# Fitting a nanobody to a Bacteroides helix-turn-helix regulator

A protein surface that mixes nonpolar and charged side chains poses a chemical problem: covering hydrocarbon is favorable, but stripping water from a charge is costly unless the binder supplies a polar partner. The mostly helical site considered here, on a helix-turn-helix transcriptional regulator from Bacteroides, is such a surface. The binder is a nanobody of 113 residues. All structures and outcomes are predicted, with no input from binding measurements.

Target sequence: MDWNFISTVKRHVENNIDNQSFNVETLCSLMGMSRTSFYNKLKSLTDQAPADYIRLIRLEYAIRLLKEGEHNITEISEMTGFNDARYFRQVFKKHFNVSPSQYGKKIREHR

Starting nanobody: QVQLVESGGGLVQPGRSLRLSCAASGYTFDDKPAAWYRQAPGKQRELVASIISLVLTKYADSVKGRFTISRDNGKNTVYLQMNSLKPEDTAVYYCNVEGGKYWGQGTQVTVSS

This is the structural model for those sequences.
Amino acid sequence: MDWNFISTVKRHVENNIDNQSFNVETLCSLMGMSRTSFYNKLKSLTDQAPADYIRLIRLEYAIRLLKEGEHNITEISEMTGFNDARYFRQVFKKHFNVSPSQYGKKIREHR
Amino acid sequence: QVQLVESGGGLVQPGRSLRLSCAASGYTFDDKPAAWYRQAPGKQRELVASIISLVLTKYADSVKGRFTISRDNGKNTVYLQMNSLKPEDTAVYYCNVEGGKYWGQGTQVTVSS
């Protein structure tokens, strides 16, 4: 598995984590790849379309912020480039089957 | 320097479970990618499961729903929980990090009546 490619994608997204205008087109440009080539390679490595993968990286970053416990949900949604807290909660719950608040509570209970 | 040690293999009957462990020294898993591969005699090594990130795992189709990869950063260990084992799962299982740079010695899993 080409972990160098995966880590490079992650680095580009994280360097732009709070930029709400960051999209697949910008990411392809940073990778120096056509949209088709990028899609095919990312899909084969991760089973994810590029837009979905960007969203997953944002969710991962949000988990790290929830673990710190220093920010409320609205702040975390803004810091991770989601458009609003309601959308963030919906996306988060869809992927983890719990709300961001419930997830944060579980992390703190395992301290 | 970097050492990966797999354990937890053995001989089990079909339908039983095993949990494999991969303990690392000289390397810290943290949120880094990690994977389990397996190789049966006369076959190519194949990906079984990988942790791509904190939020994304990937499984071979043949093990989906039966195997679960997980990580315990407090113990610097990656696990493979293998449920509902089948004879086809018989192989040496290897832990891998750094995109194939570091491999363990492997642990034998044999599923046989």
């Amino acid at each position: 598995m080409d972990w160098n490619f995966i880590s490079t994608v992650k680095r580009h997204v994280e360097n732009n984590i709070d930029n709400q205008s960051f999209n697949v087109e910008t990411l392809c440009s940073l990778m120096g790849m056509s949209r088709t080539s990028f899609y095919n390679k990312l899909k084969s490595l991760t089973d994810q379309a590029p837009a979905d993968y960007i969203r997953l990286i944002r969710l991962e970053y949000a988990i790290r912020l929830l673990k710190e416990g220093e920010h409320n949900i609205t702040e975390i949604s803004e810091m991770t480039g989601f458009n609003d807290a309601r959308y963030f909660r919906q996306v988060f719950k869809k992927h983890f089957n719990v709300s961001p608040s419930q997830y944060g509570k579980k992390i703190r209970e395992h301290r | 320097q970097v050492q990966l040690v797999e354990s937890g293999g053995g001989l089990v009957q079909p339908g039983r479970s095993l949990r494999l462990s991969c303990a690392a020294s000289g390397y810290t898993f943290d949120d880094k990618p990690a994977a389990w591969y397996r190789q049966a005699p006369g076959k190519q090594r194949e990906l079984v499961a990988s942790i791509i990130s904190l939020v994304l795992t990937k499984y071979a189709d043949s093990v989906k729903g039966r195997f679960t990869i997980s990580r315990d950063n407090g113990k610097n260990t990656v696990y493979l929980q293998m449920n509902s084992l089948k004879p086809e799962d018989t192989a040496v299982y290897y832990c891998n990090v750094e995109g194939g740079k570091y491999w363990g010695q492997g642990t034998q899993v044999t599923v046989s009546s």

Numbering is sequential along each chain, without an antibody scheme. The starting design is the first lead, and it engages the target mainly through its second hypervariable loop, CDR2.

## Trial 1: p.Asp31Val/p.Val55Ile/p.Leu56Arg

It would seem that these substitutions leave predicted affinity far lower. In the current lead, binder Val55 rests against target Leu56, Glu60 and Phe96, while binder Leu56 meets target Thr46, Gln48, Tyr53 and Leu56. The variant cannot be placed reliably. Burying arginine may outweigh any relief of repulsion between binder Asp31 and target Glu60, though the effects cannot be separated.

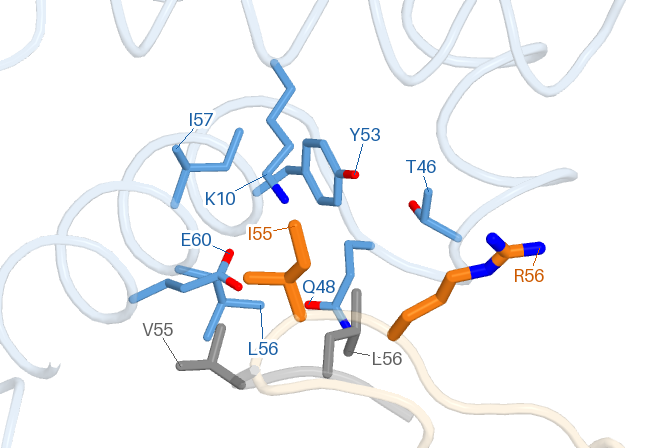
Binder p.Val55Ile/p.Leu56Arg near target Tyr53, Leu56 and Glu60, with old side chains gray, new ones orange and target residues blue. Only one of the repeated predictions is pictured each time, with dashes for its possible hydrogen bonds; the text goes by what most predictions agree on, which may be fewer bonds.

## Trial 2: p.Lys58Glu

Per the model, p.Lys58Glu lowers affinity sharply. Binder Lys58, in CDR2, hydrogen-bonds to the backbone of target Ser44 and lies against target Asp47. With glutamate, no dependable complex emerges, plausibly because it brings a negative charge up to that aspartate.

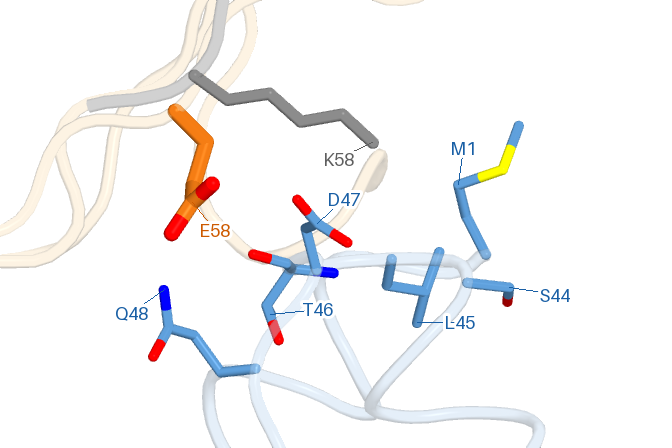
Binder p.Lys58Glu beside target Ser44, Thr46 and Asp47.

## Trial 3: p.Ile52Leu/p.Val55Leu/p.Gly100Asp

Once these substitutions are made, the modelled interaction is strengthened, and the variant becomes the current lead. Binder Leu55 keeps valine's partners, extends to target Leu59 and Ile63, and adds a backbone hydrogen bond to target Glu60. Binder Leu52 retains target Thr46 but gives up Trp3 and Ile6, while position 100, in CDR3, has no steady contact either way.

Elsewhere, binder Ala35 gains target Trp3, and binder Ser53 meets target Lys10 and hydrogen-bonds to Glu60. Leucine's longer reach at 55 is a plausible explanation, although it is not tested alone.

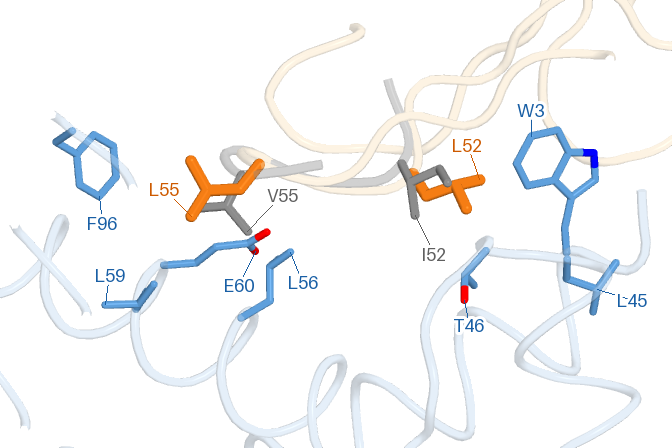
Binder p.Ile52Leu/p.Val55Leu with target Trp3, Thr46, Leu59, Glu60 and Phe96.

## Trial 4: p.Ala34Met/p.Lys58Tyr/p.Asn96Val

With this combination, binding drops steeply, per the model. Binder Ala34 and Asn96 only graze target Trp3 in the current lead, whereas Lys58 engages target Ser44 and Asp47. The variant has no trustworthy bound arrangement, so contacts cannot identify the cause.

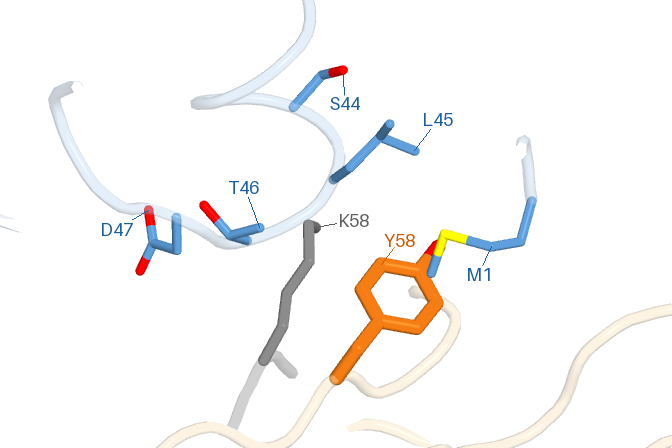
Binder p.Lys58Tyr beside target Met1, Ser44 and Asp47.

## Trial 5: p.Leu54Asn/p.Lys58Met/p.Tyr59Ile

This set appears to leave predicted affinity much lower. Binder Leu54 lies against target Glu60 and Ile63, its backbone bonded to Glu60, and asparagine would offer less nonpolar surface there. However, binder Lys58 is also replaced, and Tyr59, which lacks steady target contact, might support the loop. No reliable complex is available to distinguish these possibilities.

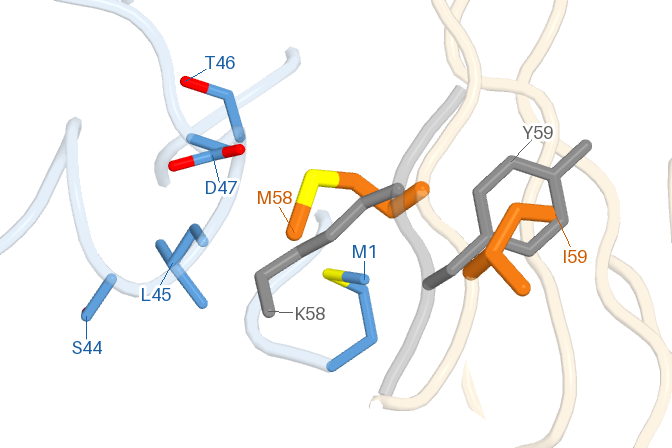
Binder p.Lys58Met/p.Tyr59Ile near target Ser44, Thr46 and Asp47.

## Trial 6: p.Pro33Glu/p.Leu54Tyr/p.Leu56Met

According to the model, these substitutions greatly reduce affinity. Binder Pro33, in CDR1, sits against target Trp3, and both replaced leucines contribute CDR2 packing. The variant's placement is uncertain. Trading a rigid, nonpolar ring for a charge beside tryptophan may hurt, as may reshaping either leucine.

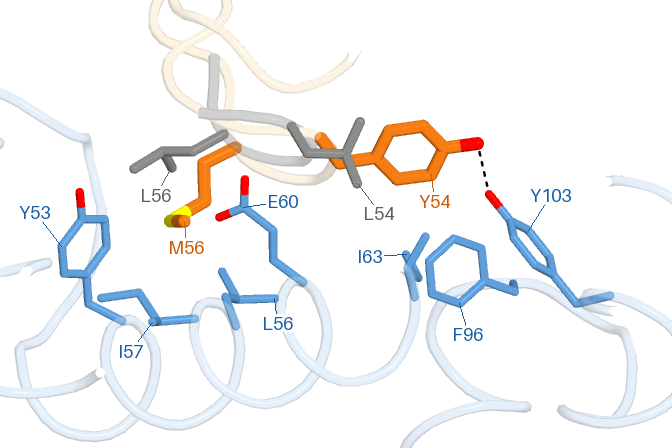
Binder p.Leu54Tyr/p.Leu56Met with target Tyr53, Leu56, Glu60 and Ile63.

## Trial 7: p.Asp31Gly/p.Ala35Lys/p.Leu54Gln

Once these changes are made, the predicted interaction is severely undermined, leaving no credible complex. In the current lead, binder Asp31 merely brushes target Lys10, Ala35 touches target Trp3, and Leu54 covers target Glu60 and Ile63. Lysine may crowd the tryptophan, and glutamine may be too polar for the isoleucine.

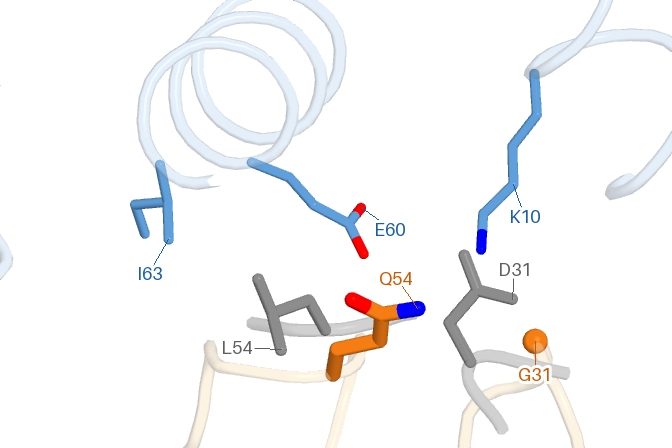
Binder p.Asp31Gly/p.Leu54Gln near target Lys10, Glu60 and Ile63.

## Trial 8: p.Lys58Ile

With p.Lys58Ile, binding rises, per the model, and the substitution is carried forward. Binder position 58 exchanges its hydrogen bond to target Ser44 and contact with Asp47 for packing against target Met1 and Thr46. Binder Tyr37, in the framework, gains a hydrogen bond to target Trp3, while binder Ser53 leaves target Lys10.

This isolated change shows that lysine's hydrogen bond is dispensable in the model. An exposed polar bond competes with water, so a branched hydrocarbon that fits may be worth more.

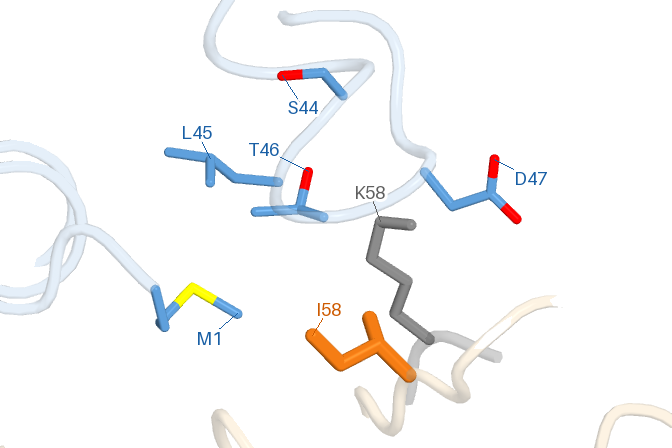
Binder p.Lys58Ile beside target Met1, Ser44, Thr46 and Asp47.

## Trial 9: p.Phe29Leu/p.Asp30Glu/p.Leu56Ile

It would seem that this combination leaves predicted affinity higher, and all three substitutions join the current lead. Binder Ile56 keeps target Gln48 and Tyr53 while trading Thr46 for target Leu56, a more hydrophobic partner. Binder positions 29 and 30 make no steady contact before or after, but an indirect contribution through CDR1 remains possible.

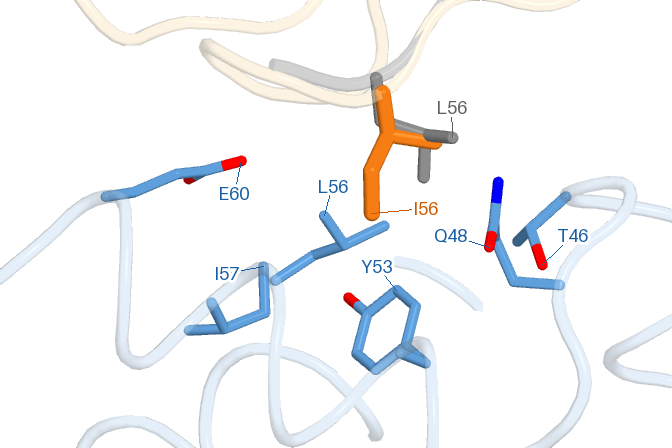
Binder p.Leu56Ile among target Thr46, Gln48, Tyr53 and Leu56.

## Trial 10: p.Leu52Tyr

Per the model, p.Leu52Tyr lowers affinity greatly. In the current lead, binder Leu52 touches both target Trp3 and Thr46, whereas tyrosine meets Ile6 instead. Binder Tyr37 loses its bond to target Trp3, and binder Leu54 and Leu55 both lose target Ile63. These wider losses suggest that the larger ring shifts the nanobody's seating.

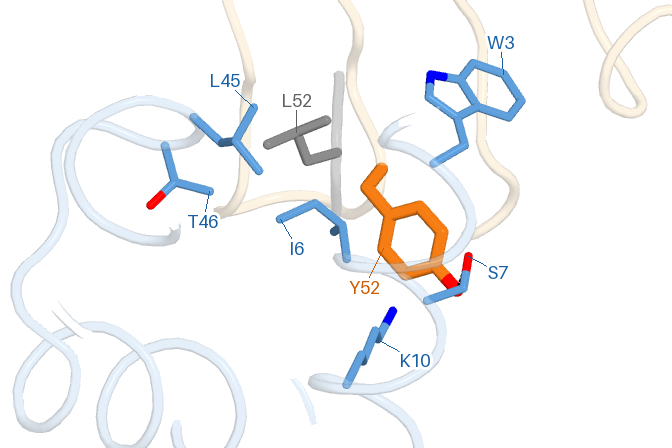
Binder p.Leu52Tyr among target Trp3, Ile6 and Thr46.

## Trial 11: p.Asp31Ser/p.Ala35Ile/p.Ile56Val

Once these substitutions are in place, the modelled interaction is much weaker. Binder Ile35 adds target Met1 to its Trp3 contact, the shorter Val56 loses target Gln48, and position 31 stays marginal. Meanwhile, binder Tyr37 loses its bond to target Trp3, Leu52 leaves that ring, and Ile58 leaves target Met1. Extra bulk at 35 may displace these neighbors, though it is not isolated.

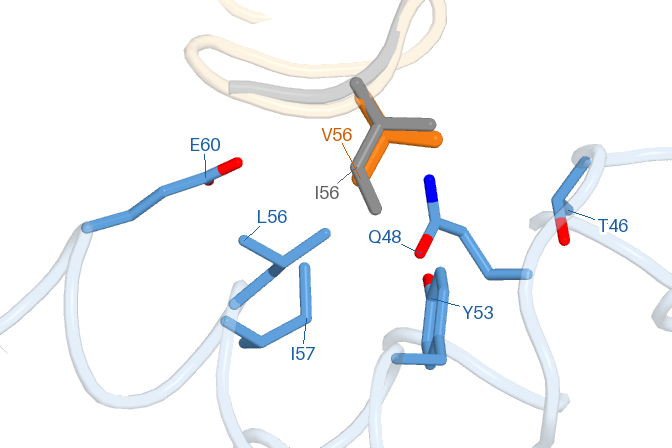
Binder p.Ile56Val with target Gln48, Tyr53 and Leu56.

## Trial 12: p.Ser53His/p.Ile56Asn/p.Ile58Val

With this set, predicted binding falls sharply. Binder His53 keeps serine's hydrogen bond to target Glu60, adds one to target Tyr53, and presses against both and Lys10. Binder Asn56 bonds to the target Thr46 backbone but abandons Gln48 and Tyr53, while binder Val58 trades target Met1 for Asp47.

The hydrogen bonds from binder Tyr37 and the Leu54 backbone also disappear. The new polar contacts apparently fail to repay what is lost.

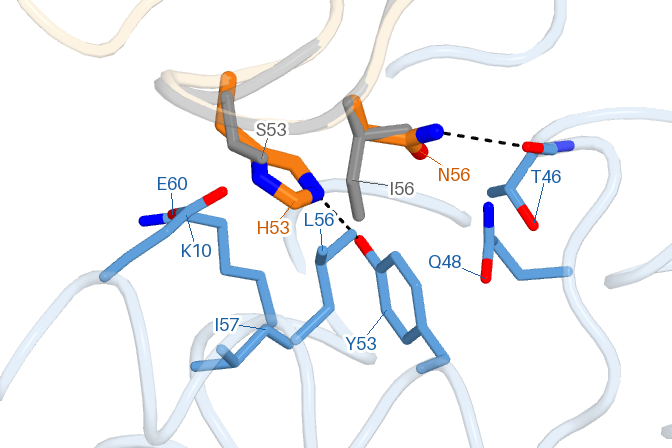
Binder p.Ser53His/p.Ile56Asn near target Lys10, Thr46, Tyr53 and Glu60.

## Trial 13: p.Ala34Val

It would seem that p.Ala34Val leaves predicted affinity about where it was, and the current lead stays. Neither side chain makes steady contact with the target, consistent with a position that tolerates a little extra bulk.

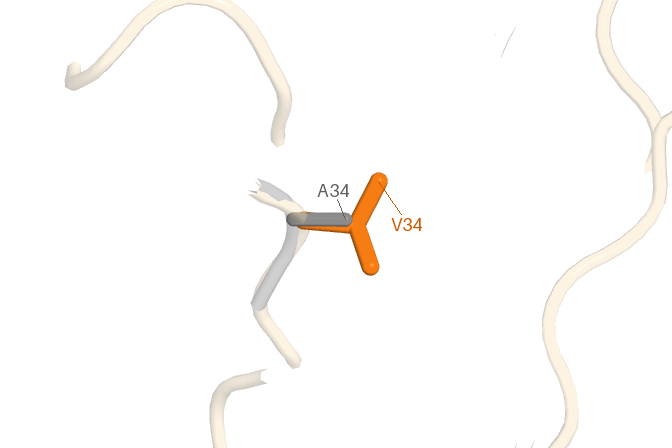
Binder p.Ala34Val, with no target residue close enough to draw.

## Trial 14: p.Leu52Phe/p.Ile58Val/p.Gly99Ser

The model indicates that these substitutions lower affinity. Binder Phe52 keeps target Thr46 and adds Met1, Ile6 and Leu45, but leaves Trp3. Binder Val58 loses target Met1, and position 99 still only skims Trp3.

Binder Asp31 gains a backbone bond to target Lys10 but approaches the like-charged Glu60. Hydrogen bonds from binder Tyr37 and Leu55 vanish, as does Leu54's contact with target Ile63. As with tyrosine, a ring at 52 may unsettle its surroundings.

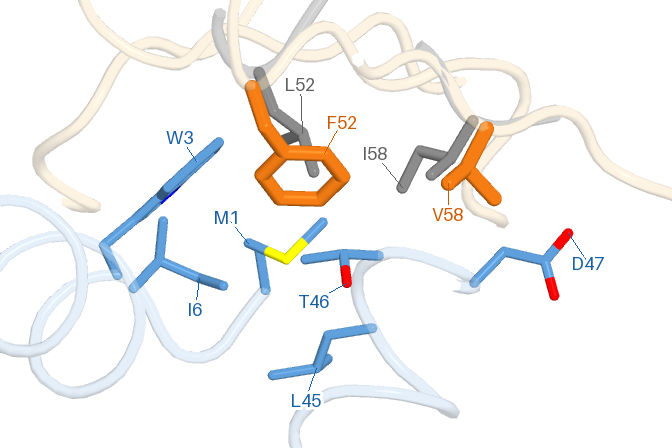
Binder p.Leu52Phe/p.Ile58Val with target Met1, Trp3, Ile6 and Thr46.

## Trial 15: p.Pro33Tyr/p.Leu55Lys/p.Asp100His

Once this combination is introduced, the predicted interaction is heavily undermined, and no reliable placement remains. Binder Leu55 normally nestles among target Leu56, Leu59, Ile63 and Phe96, where burying lysine is probably costly despite nearby Glu60. Binder Pro33 lies against target Trp3 and Asp100 grazes it, so their replacements may also contribute.

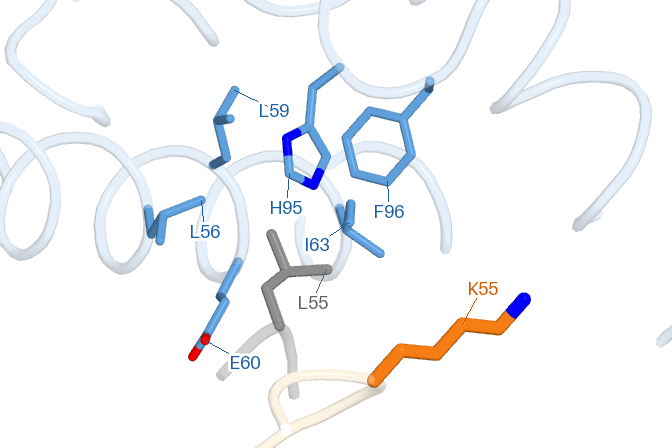
Binder p.Leu55Lys, overlaid on the earlier design's pose, among target Leu59, Glu60, Ile63 and Phe96.

## Trial 16: p.Glu98Asp

With p.Glu98Asp, binding holds roughly steady, per the model, and the substitution is not kept. This CDR3 side chain shortens but retains its charge, with no steady target contact in either form. Binder Ala35 loses its packing against target Trp3 at little apparent cost.

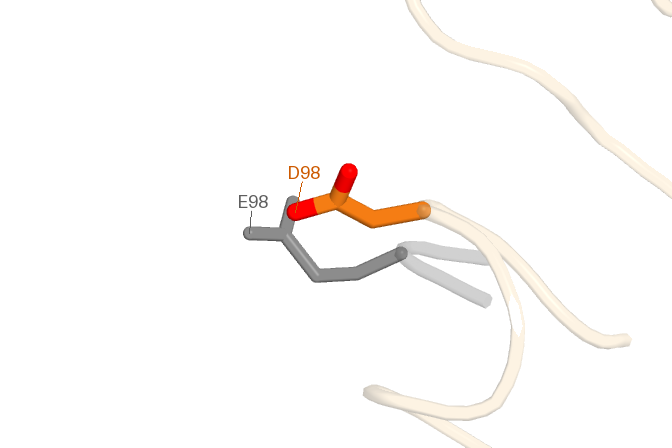
Binder p.Glu98Asp, with no target residue near enough to show.

## Trial 17: p.Leu55Val/p.Asn96Gly/p.Asp100Ser

These substitutions appear to leave computed affinity far lower. Binder Val55 loses target Leu59, Ile63 and the backbone bond to Glu60, reversing the gains at this position in trial 3. Binder positions 96 and 100 have marginal contact at most, though glycine could loosen the fold.

Binder Tyr37 loses its bond to target Trp3, Leu52 leaves that ring, and Ile56 leaves target Gln48. New contacts from binder Leu47 to target Met1, and binder Glu98 to target Trp3 and Ser7, seemingly do not compensate.

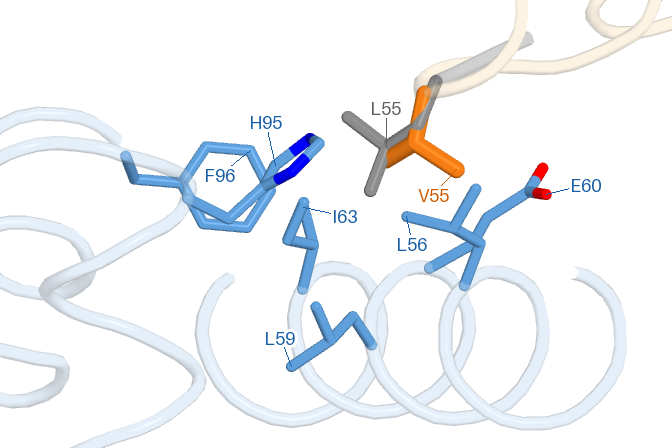
Binder p.Leu55Val among target Leu59, Glu60, Ile63 and Phe96.

## Trial 18: p.Ile56Pro/p.Ile58Gly/p.Gly99Ala

Per the model, this combination greatly lowers affinity, leaving the bound arrangement unresolved. In the current lead, the two binder isoleucines together cover target Met1, Thr46, Gln48, Tyr53 and Leu56, while binder Gly99 scarcely reaches target Trp3. Proline restricts the backbone and glycine removes a side chain, so CDR2 may lose both shape and packing.

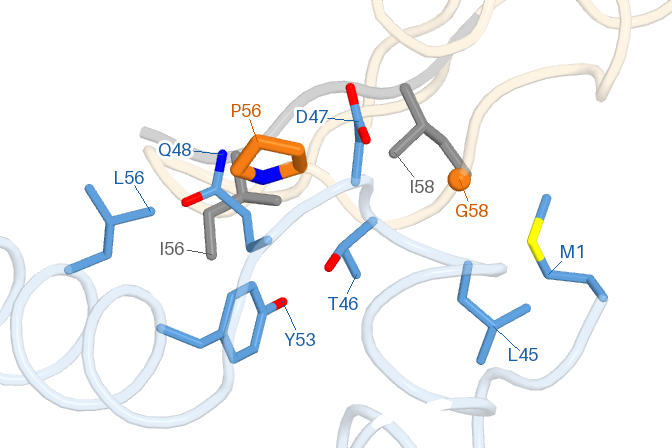
Binder p.Ile56Pro/p.Ile58Gly near target Met1, Thr46, Gln48 and Tyr53.

## The resulting design

The best design comes from trial 9 and carries p.Phe29Leu/p.Asp30Glu/p.Ile52Leu/p.Val55Leu/p.Leu56Ile/p.Lys58Ile/p.Gly100Asp. Its predicted binding is far better than that of the start, and its interface is modelled with confidence.

Final nanobody: QVQLVESGGGLVQPGRSLRLSCAASGYTLEDKPAAWYRQAPGKQRELVASILSLLITIYADSVKGRFTISRDNGKNTVYLQMNSLKPEDTAVYYCNVEGDKYWGQGTQVTVSS

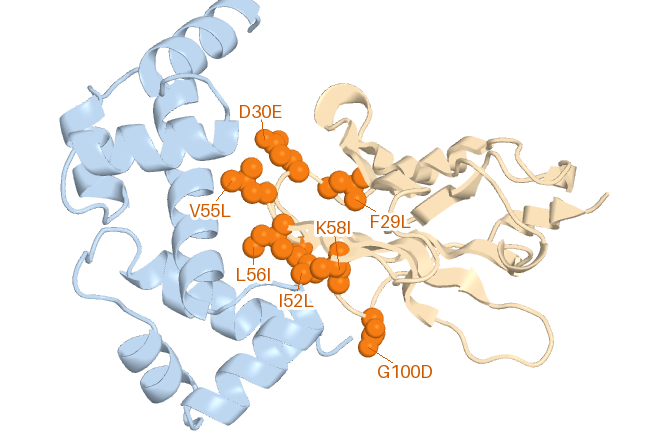
The whole final complex, with the target pale blue, the binder pale orange and side chains that differ from the start as orange spheres.

## What this target wants from a binder

The predictions favor a CDR2 rich in medium-sized aliphatic side chains. Binder Leu55 reaches the patch formed by target Leu56, Leu59, Ile63 and Phe96, with binder Leu54 alongside on Ile63. Binder Ile56 covers target Gln48, Tyr53 and Leu56, Leu52 spans target Trp3 and Thr46, and Ile58 meets target Met1 and Thr46. Only the gain from Ile58 is established by a lone substitution.

Two target residues organize the polar contacts. Glu60 accepts hydrogen bonds from binder Ser53 and the backbones of Leu54 and Leu55. Trp3, flanked by binder Pro33 and Ala35, bonds to binder Tyr37. Once formed, that bond is lost in every poorer variant that can still be placed, making it a useful sign of favorable seating.

The predictions argue most directly against glutamate at binder position 58 and tyrosine at 52. Combined substitutions also warn, less specifically, against phenylalanine at 52, bulk or charge at 33 and 35, polar side chains at 54 through 56, and shortening 55, 56 or 58. Overall, they favor extending nonpolar packing while preserving the contacts around target Trp3 and Glu60.